Designing a Minibinder Against a DUF4398 Domain

The surface this binder covers is a long helical stretch of a DUF4398 domain-containing protein from Pseudomonadota. Valines, leucines and alanines run along it, bordered by a few acidic side chains near one end and by many arginines. The binder is an 80-residue miniprotein that lies against this stretch mainly through its third helix.

The target sequence is: MREPTASLFYLRNDMTTLRAIALTGFSVFVTCIAGCAQTKPPLAEMQEASRRVETARDAGASTYAPSELRAAQERLGQARAAMKQEDYDQAAQLADEARVAGELAQAKTRLGKARERVDARTRENAQLRSDLSVPAEPKQEGFQ

The starting binder sequence is: SRSLREKIERFNKFLAEHGGDTDEAVEIFLEVLFSRSLSESSDHYDGEDDEEDEEFYEEMLEEILEVLEAEQRLRRRQQS

Backbone model:
């Protein structure tokens, strides 16, 4: 009871400290909420991405576009990991990237198959020219 | 022939937007055009399957353009 002034000073410091704690606690609380904020799970986007990557693989992308297929599968795996952590904004973004990467893998697979058709046609044309234009004789190295 | 010109215009538009970077699909596009030119040089097949040959090369060029355009879409998404 001898120091009422010290008690009042202590209470006024507590008021300042309480405001600082409240502001700091509010900031931390808002940060936690923002860090844990969730949108709806992007189930349609995840399904579409998985379907596109599977379609590319079934078309033969492991043979014709292996790097592009691997990139698509990696993005899809990252999207699934984001889904498990309930980071649905990131999961949707990664799923969209996986979908487009799967489309690229499929397009390159179709191109690779078409390139084989061109190569086969080139060999056929060379065989036809050989059959029509039989070399005279200067290329018979076996008689040397 | 008009369908081929449209594909060449799409190809040139792609090159103008991307500055002529070397891309495997660009090289294959040029190889297919060259292969088509060689096929036209062979005149002793002029009455045969010219329409089928032209459709074959146009189909090839379309698939190459799909690759180029898919690559462009992927780059745009990754730049966001």
């Amino acid at each position: 009871m001898r120091e009422p002034t010290a008690s009042l000073f202590y209470l006024r410091n507590d008021m300042t400290t309480l405001r600082a704690i409240a502001l700091t606690g509010f900031s931390v609380f808002v940060t936690c909420i923002a860090g844990c904020a969730q949108t709806k799970p992007p189930l349609a986007e995840m399904q579409e991405a998985s379907r596109r990557v599977e379609t590319a693989r079934d078309a033969g992308a492991s043979t014709y576009a292996p790097s592009e297929l691997r990139a698509a599968q990696e993005r899809l795996g990252q999207a699934r990991a984001a889904m498990k952590q309930e980071d649905y904004d990131q999961a949707a973004q990664l799923a969209d990237e996986a979908r487009v990467a799967g489309e690229l893998a499929q397009a390159k697979t179709r191109l690779g198959k078409a390139r084989e058709r061109v190569d086969a046609r080139t060999r056929e044309n060379a065989q036809l020219r050989s059959d029509l234009s039989v070399p005279a004789e200067p290329k018979q190295e076996g008689f040397q | 022939s008009r369908s081929l010109r449209e594909k060449i215009e799409r190809f040139n538009k792609f090159l103008a937007e991307h500055g002529g970077d070397t891309d495997e699909a660009v090289e294959i596009f040029l190889e297919v055009l060259f292969s088509r030119s060689l096929s036209e040089s062979s005149d002793h097949y002029d009455g045969e399957d010219d329409e089928e040959d032209e459709e074959f090369y146009e189909e090839m060029l379309e698939e190459i353009l799909e690759v180029l355009e898919a690559e462009q879409r992927l780059r745009r998404r990754q730049q966001s």

All structures and binding effects here are computed, so experiments might show something different. Each trial makes one or two swaps in the current lead, the best binder so far, and the swaps are carried forward only if the variant ranks higher.

What happens when the starting binder takes Leu74Asn in its third helix? The variant ranks lower. Leu74 rests against the target's Val100 and Ala101, and with asparagine the binder cannot be placed with confidence. A polar amide is probably a poor partner for these nonpolar side chains, which offer no hydrogen bonds to replace those it makes with water.

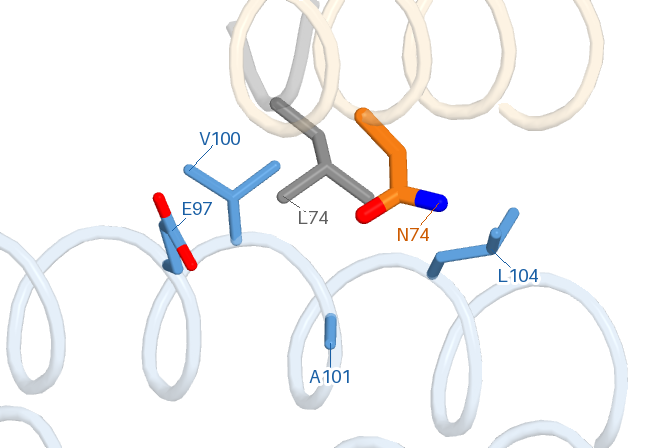
The binder's Leu74Asn swap, with the old side chain in gray, the new one in orange, and target residues Glu97, Val100, Ala101 and Leu104 in blue. Throughout, dashed lines are the polar contacts of just the one model drawn; the description keeps to bonds found in a majority of the models.

How do Glu71Ser and Arg77Gln fare together? They are predicted to be harmful. In the current lead, Glu71 touches the target's Leu104 and forms a salt bridge with its Lys108, while Arg77 lies against target Asp96 and Val100 and pairs with the aspartate. The variant has no reliable pose. Removing both charge pairs may outweigh any relief of the repulsion between Arg77 and the target's Arg99.

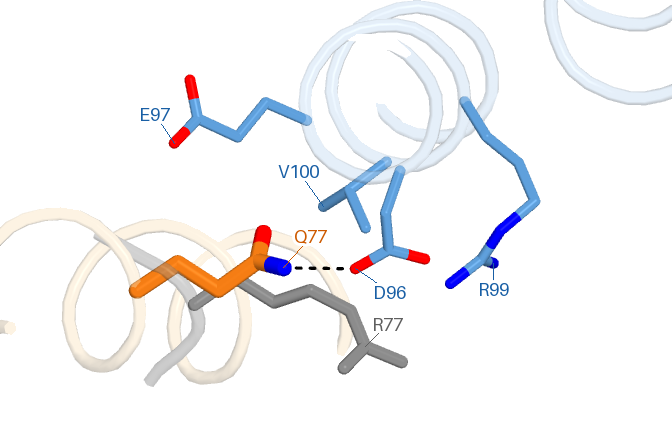
Arg77Gln beside the target's Asp96, Glu97, Arg99 and Val100.

What about Glu63Lys with Arg73Phe? This pair is inferior by the score. Glu63 only grazes the target's Arg110, Leu111 and Ala114, whereas Arg73 makes a salt bridge with target Glu103. Phenylalanine cannot keep that bridge, and lysine brings a positive charge near an arginine. Either could matter, but the variant's placement is too uncertain to tell.

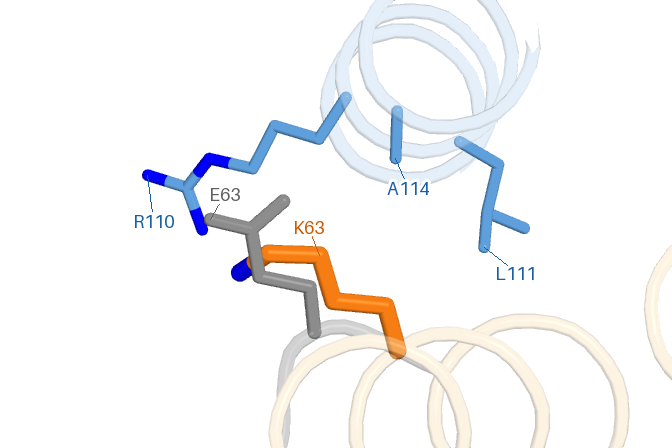
Glu63Lys near the target's Arg110, Leu111 and Ala114.

Does Glu66Pro with Arg77Lys help or hurt? The variant is predicted to bind more weakly. Glu66 makes only glancing contact with the target's Ala107 and Arg110, but it sits within the third helix, where proline would remove a backbone hydrogen bond and could introduce a kink. Lysine keeps the charge of Arg77, though perhaps not its fit against target Asp96. No dependable pose emerges, and the two effects cannot be separated.

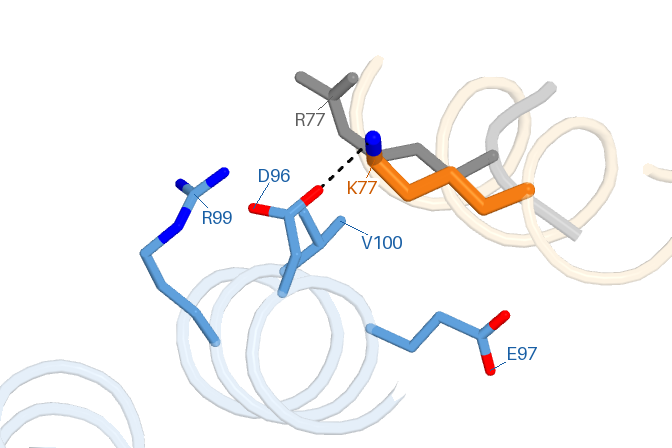
Arg77Lys with the target's Asp96, Glu97, Arg99 and Val100.

What does Asp53Leu do, near the beginning of the third helix? It ranks far higher, and this variant becomes the current lead. The aspartate forms a salt bridge with the target's Arg121, whereas leucine nestles against both that arginine and target Val118. The pose also shifts, separating binder Ile28 from target Leu111 and binder Met60 from target Ala114. Arginine has a hydrocarbon stem beneath its charged tip, and covering that stem along with a valine is plausibly worth more here than the charge pair.

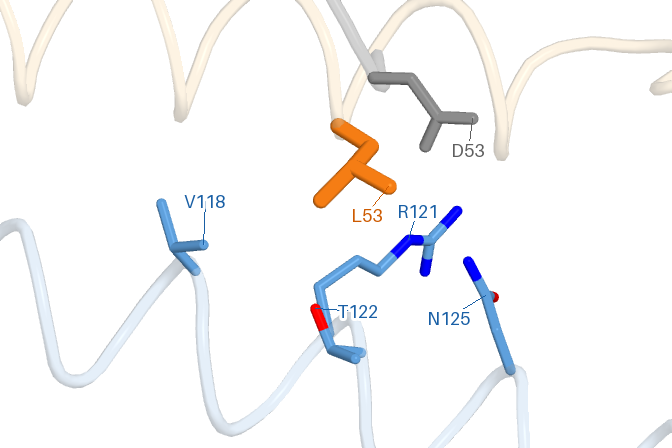
Asp53Leu among the target's Val118, Arg121, Thr122 and Asn125, with the old binder laid onto the new pose.

With Leu53 in place, how does Glu59Gln compare? It is predicted to be very harmful. Glu59 sits against the target's Ala114 and pairs with its Arg117, and the glutamine variant cannot be positioned reliably. Since glutamine is almost the same size but neutral, the lost charge is the likely cause.

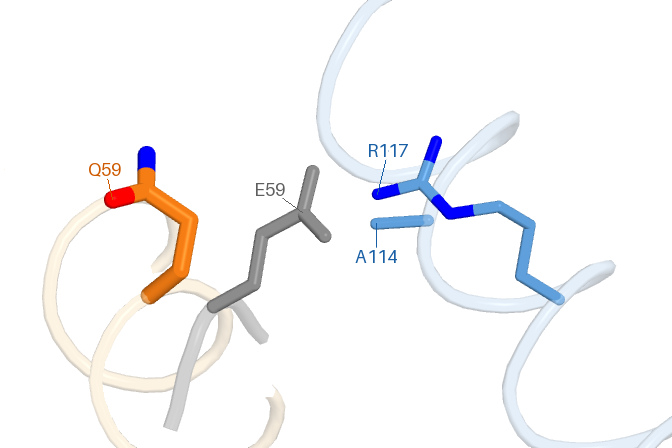
Glu59Gln next to the target's Ala114 and Arg117.

Where do Leu53Val and Glu63Gly leave the design? It ranks lower than the current lead. Valine merely brushes the target's Arg121 and gives up leucine's contact with Val118. Glu63, which in the current lead lies against target Arg110 and Leu111 and forms a salt bridge with the arginine, becomes a glycine that hardly reaches Leu111. The pose shifts and binder Met60 regains target Ala114, apparently too little to offset two smaller residues that also favor helices less.

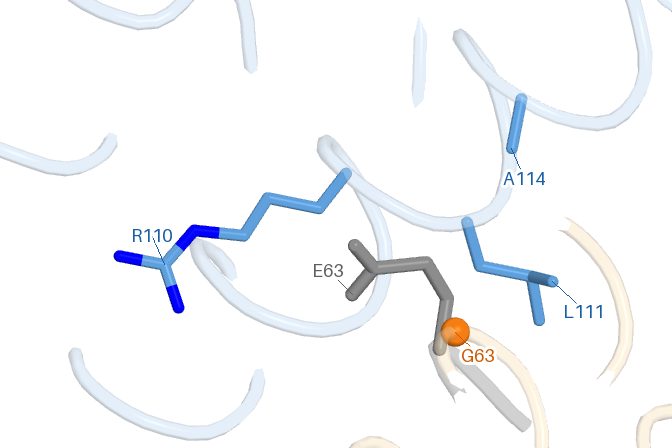
Glu63Gly facing the target's Arg110, Leu111 and Ala114.

How does the binder respond to Ala70Glu? The result is far inferior by the score. Alanine's methyl group fits against the target's Leu104, and no trustworthy pose is found with glutamate. The larger, charged side chain may crowd this spot, and the target's nearby Glu103 could repel it.

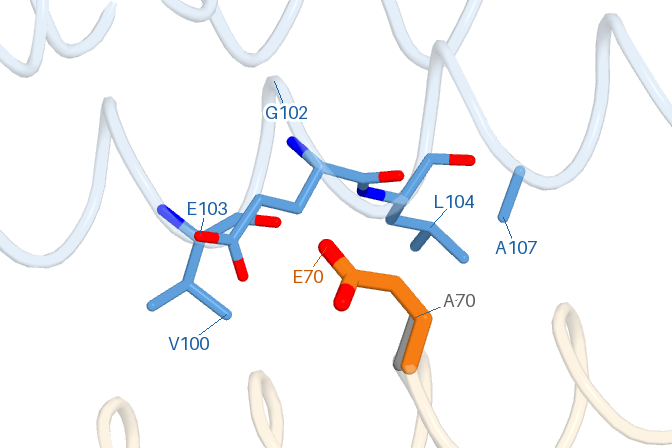
Ala70Glu near the target's Val100, Glu103, Leu104 and Ala107, with the variant laid onto the earlier design's pose.

What is the effect of Glu63Asp? The binder is predicted to bind much more weakly. Aspartate keeps the negative charge but is one carbon shorter, so it may be unable to both pair with the target's Arg110 and lean on its Leu111, as glutamate does. It is also less suited to a helix. These remain inferences, because the variant's pose is uncertain.

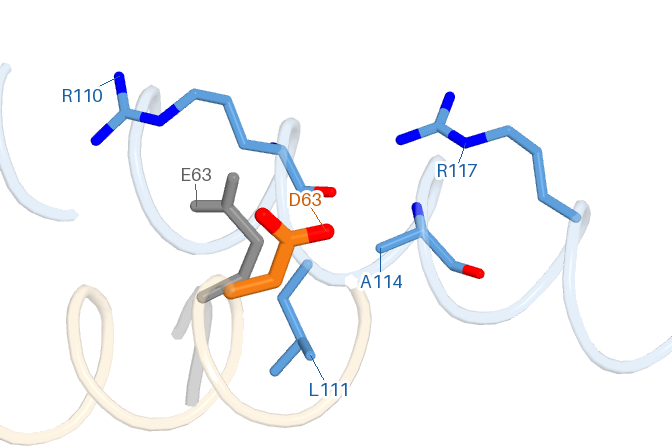
Glu63Asp near the target's Arg110, Leu111, Ala114 and Arg117, with the variant laid onto the earlier design's pose.

What comes of combining Asp49Gln, in a loop, with Met60Glu, in the third helix? The variant is far superior by the score and becomes the current lead, keeping Leu53. Asp49 only skims the target's Arg121, and glutamine there has no lasting contact. Met60 touches target Leu111 and Arg115, while its replacement lies against Arg115 and Val118 and adds a salt bridge to Arg115. That new charge pair is a plausible explanation, although neither swap is tested alone.

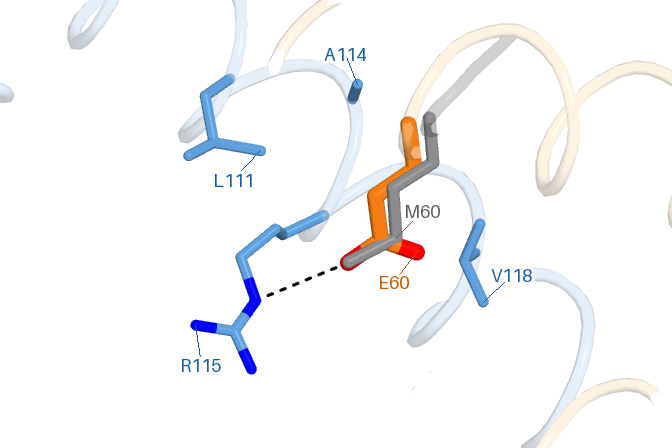
Met60Glu among the target's Leu111, Ala114, Arg115 and Val118.

How does this new lead take Glu66Ala with Val67Ile? The variant ranks far lower. Glu66 now forms a salt bridge with the target's Arg110, and Val67 tucks among target Ala107, Lys108 and Leu111. Alanine cannot make the bridge, and isoleucine's extra carbon may not fit the valine's space. With two swaps and no convincing pose, neither can be singled out.

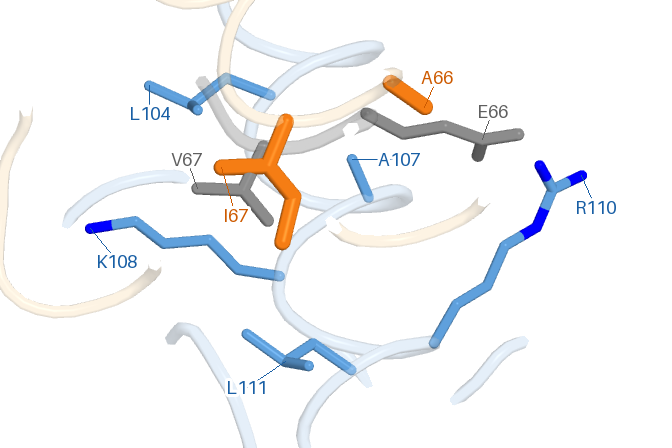
Val67Ile and Glu66Ala with the target's Leu104, Ala107, Lys108, Arg110 and Leu111.

What follows from Tyr57Met together with Leu74Tyr? Much weaker binding is predicted. Tyr57 covers the target's Val118 and Leu74 covers its Val100 and Ala101, so the trial alters nonpolar contacts toward both ends of the helix. The new contacts cannot be read with confidence. Flexible methionine may replace the ring poorly, and tyrosine may be too bulky for the leucine's place.

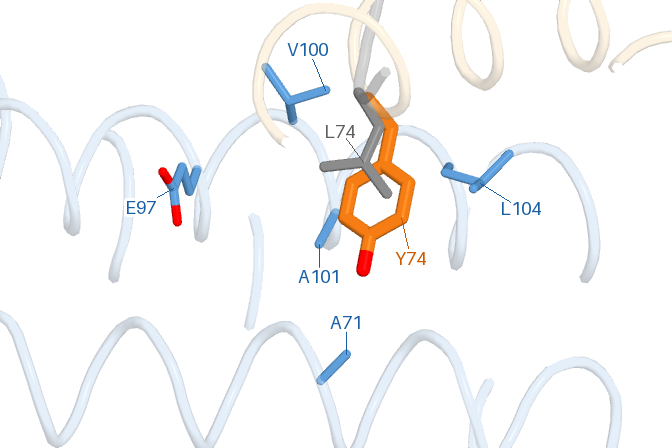
Leu74Tyr beside the target's Ala71, Glu97, Val100, Ala101 and Leu104.

Does the loop swap His44Glu change the ranking? Yes, the variant ranks far lower. His44 scarcely meets the target's Arg129, and glutamate, despite its complementary charge, finds no stable partner. The binder shifts, bringing its Glu24, Ala25 and Ile28 onto target Leu111. Meanwhile Tyr57 leaves target Val118, Glu59 loses its bridge to target Arg117, and Glu60 no longer lies snugly against target Arg115. These losses may explain the outcome, though the contacts do not show why the binder moves.

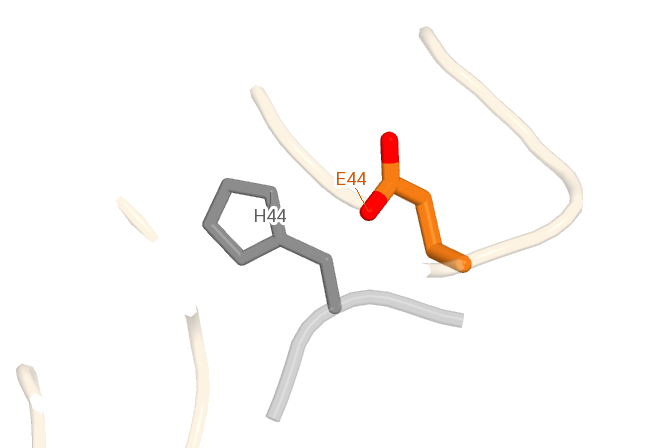
His44Glu on the binder, with no target residue close enough to be drawn.

How do Asp50Trp and Leu74Phe perform? They are predicted to be strongly harmful. From its loop, Asp50 makes a salt bridge with the target's Arg121 and a hydrogen bond to its Asn125, a combination tryptophan cannot reproduce. Phenylalanine keeps position 74 nonpolar but may fit less well against target Val100 and Ala101. The variant lacks a credible pose, and either swap could be responsible.

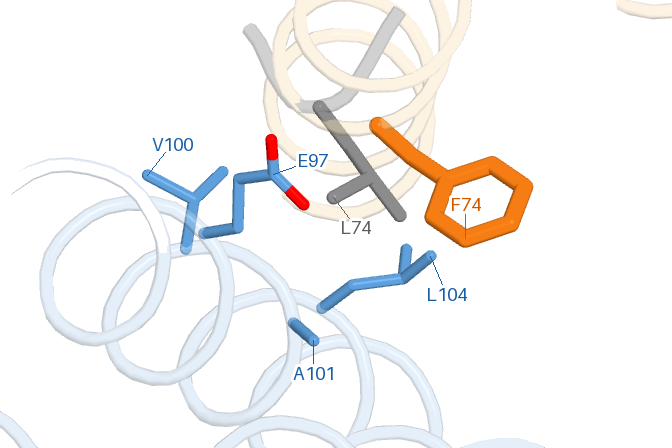
Leu74Phe near the target's Glu97, Val100, Ala101 and Leu104, with the variant laid onto the earlier design's pose.

And Glu52Gln, early in the third helix? It is markedly inferior by the score. Glu52 rests against the target's Arg121, while glutamine keeps no consistent contact. Although the glutamate makes no salt bridge, its charge may help draw it toward this arginine-rich region.

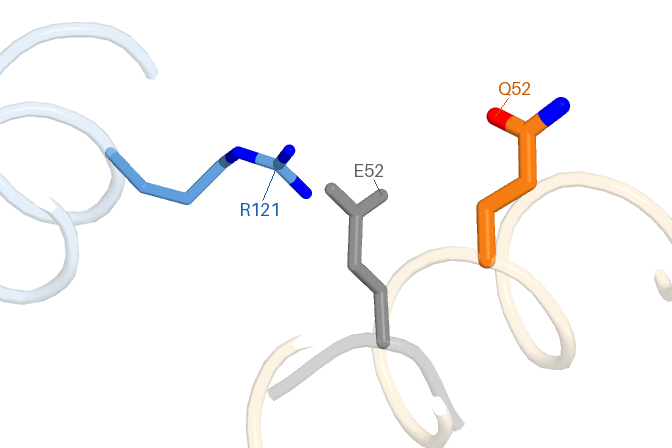
Glu52Gln beside the target's Arg121.

What happens with Glu60Leu and Val67Ala? The design is predicted to bind far more weakly. Leucine cannot keep the salt bridge from Glu60 to the target's Arg115, and alanine offers less surface than valine to target Ala107, Lys108 and Leu111. Both losses could contribute, but the modelled complex is too uncertain to confirm either.

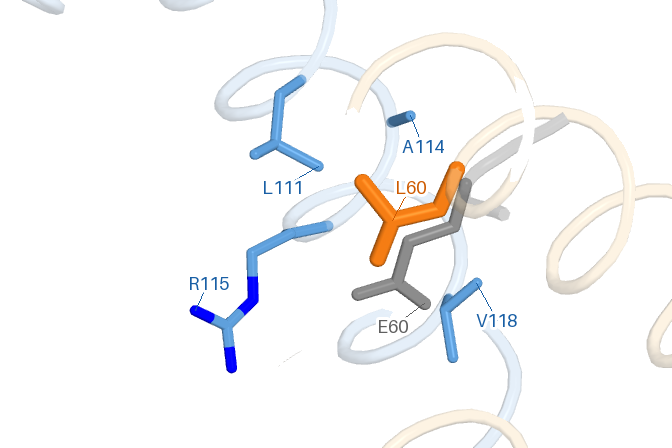
Glu60Leu near the target's Leu111, Ala114, Arg115 and Val118, with the variant laid onto the earlier design's pose.

What does Ser80Gln do at the binder's C-terminus? It ranks far lower. Serine has only a faint contact with the target's Gln93, and glutamine has none that persists. The contacts do not explain so large a drop.

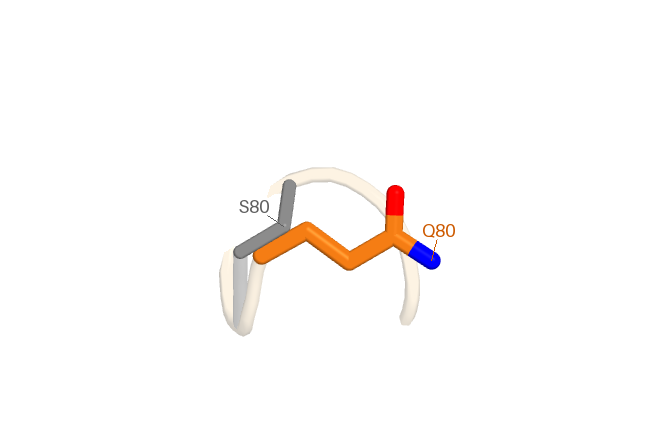
Ser80Gln, with the old binder laid onto the new pose and no target residue close enough to be drawn.

The best design overall carries Asp49Gln, Asp53Leu and Met60Glu. It ranks far higher than the starting binder, and its interface is predicted with confidence.

Its sequence is: SRSLREKIERFNKFLAEHGGDTDEAVEIFLEVLFSRSLSESSDHYDGEQDEELEEFYEEELEEILEVLEAEQRLRRRQQS

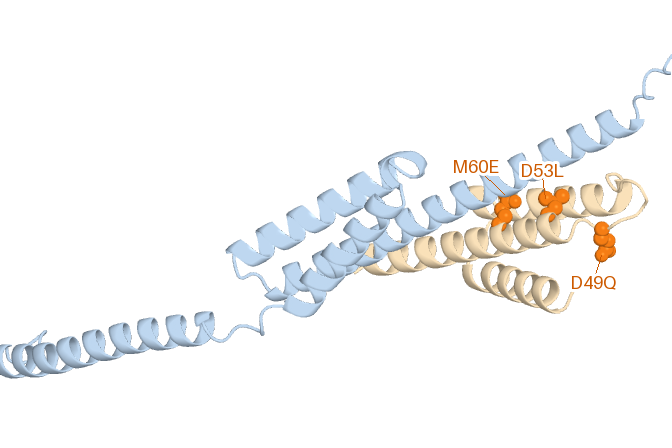
The whole final complex, with the target in pale blue, the binder in pale orange, and the side chains that differ from the start as orange spheres.

So what does this target want from a binder? The predictions favor a long helix whose nonpolar side chains follow the target's nonpolar stripe. Binder Leu74 covers target Val100 and Ala101, the small Ala70 meets target Leu104, Val67 and Ile64 meet target Leu111, and the rings of Phe56 and Tyr57 meet target Val118. At binder position 53, beside target Arg121, leucine is preferred to aspartate, so a neighboring arginine does not always call for an acid.

Elsewhere along the stripe, the predictions favor complementary charges. The binder's Glu63 and Glu66 pair with target Arg110, Glu60 with target Arg115, Glu59 with target Arg117, Asp50 with target Arg121, and Asp43 with target Arg129. At the acidic end the pattern reverses, with binder Arg73 and Arg77 meeting target Glu103 and Asp96, respectively. Single swaps support glutamate at binder positions 52, 59 and 63, while the case for the other charges rests on paired swaps or modelled contacts alone.

The predictions argue against neutralizing Glu52 or Glu59, shortening Glu63, putting a large charged residue at position 70, or making position 74 polar. Aromatic rings at 74, replacements for Val67 and a proline within the helix also appear only in lower-ranking designs, though always alongside another swap. Even the lightly engaged His44 and Ser80 rank well above their replacements, so a position with little contact should not be assumed free to change.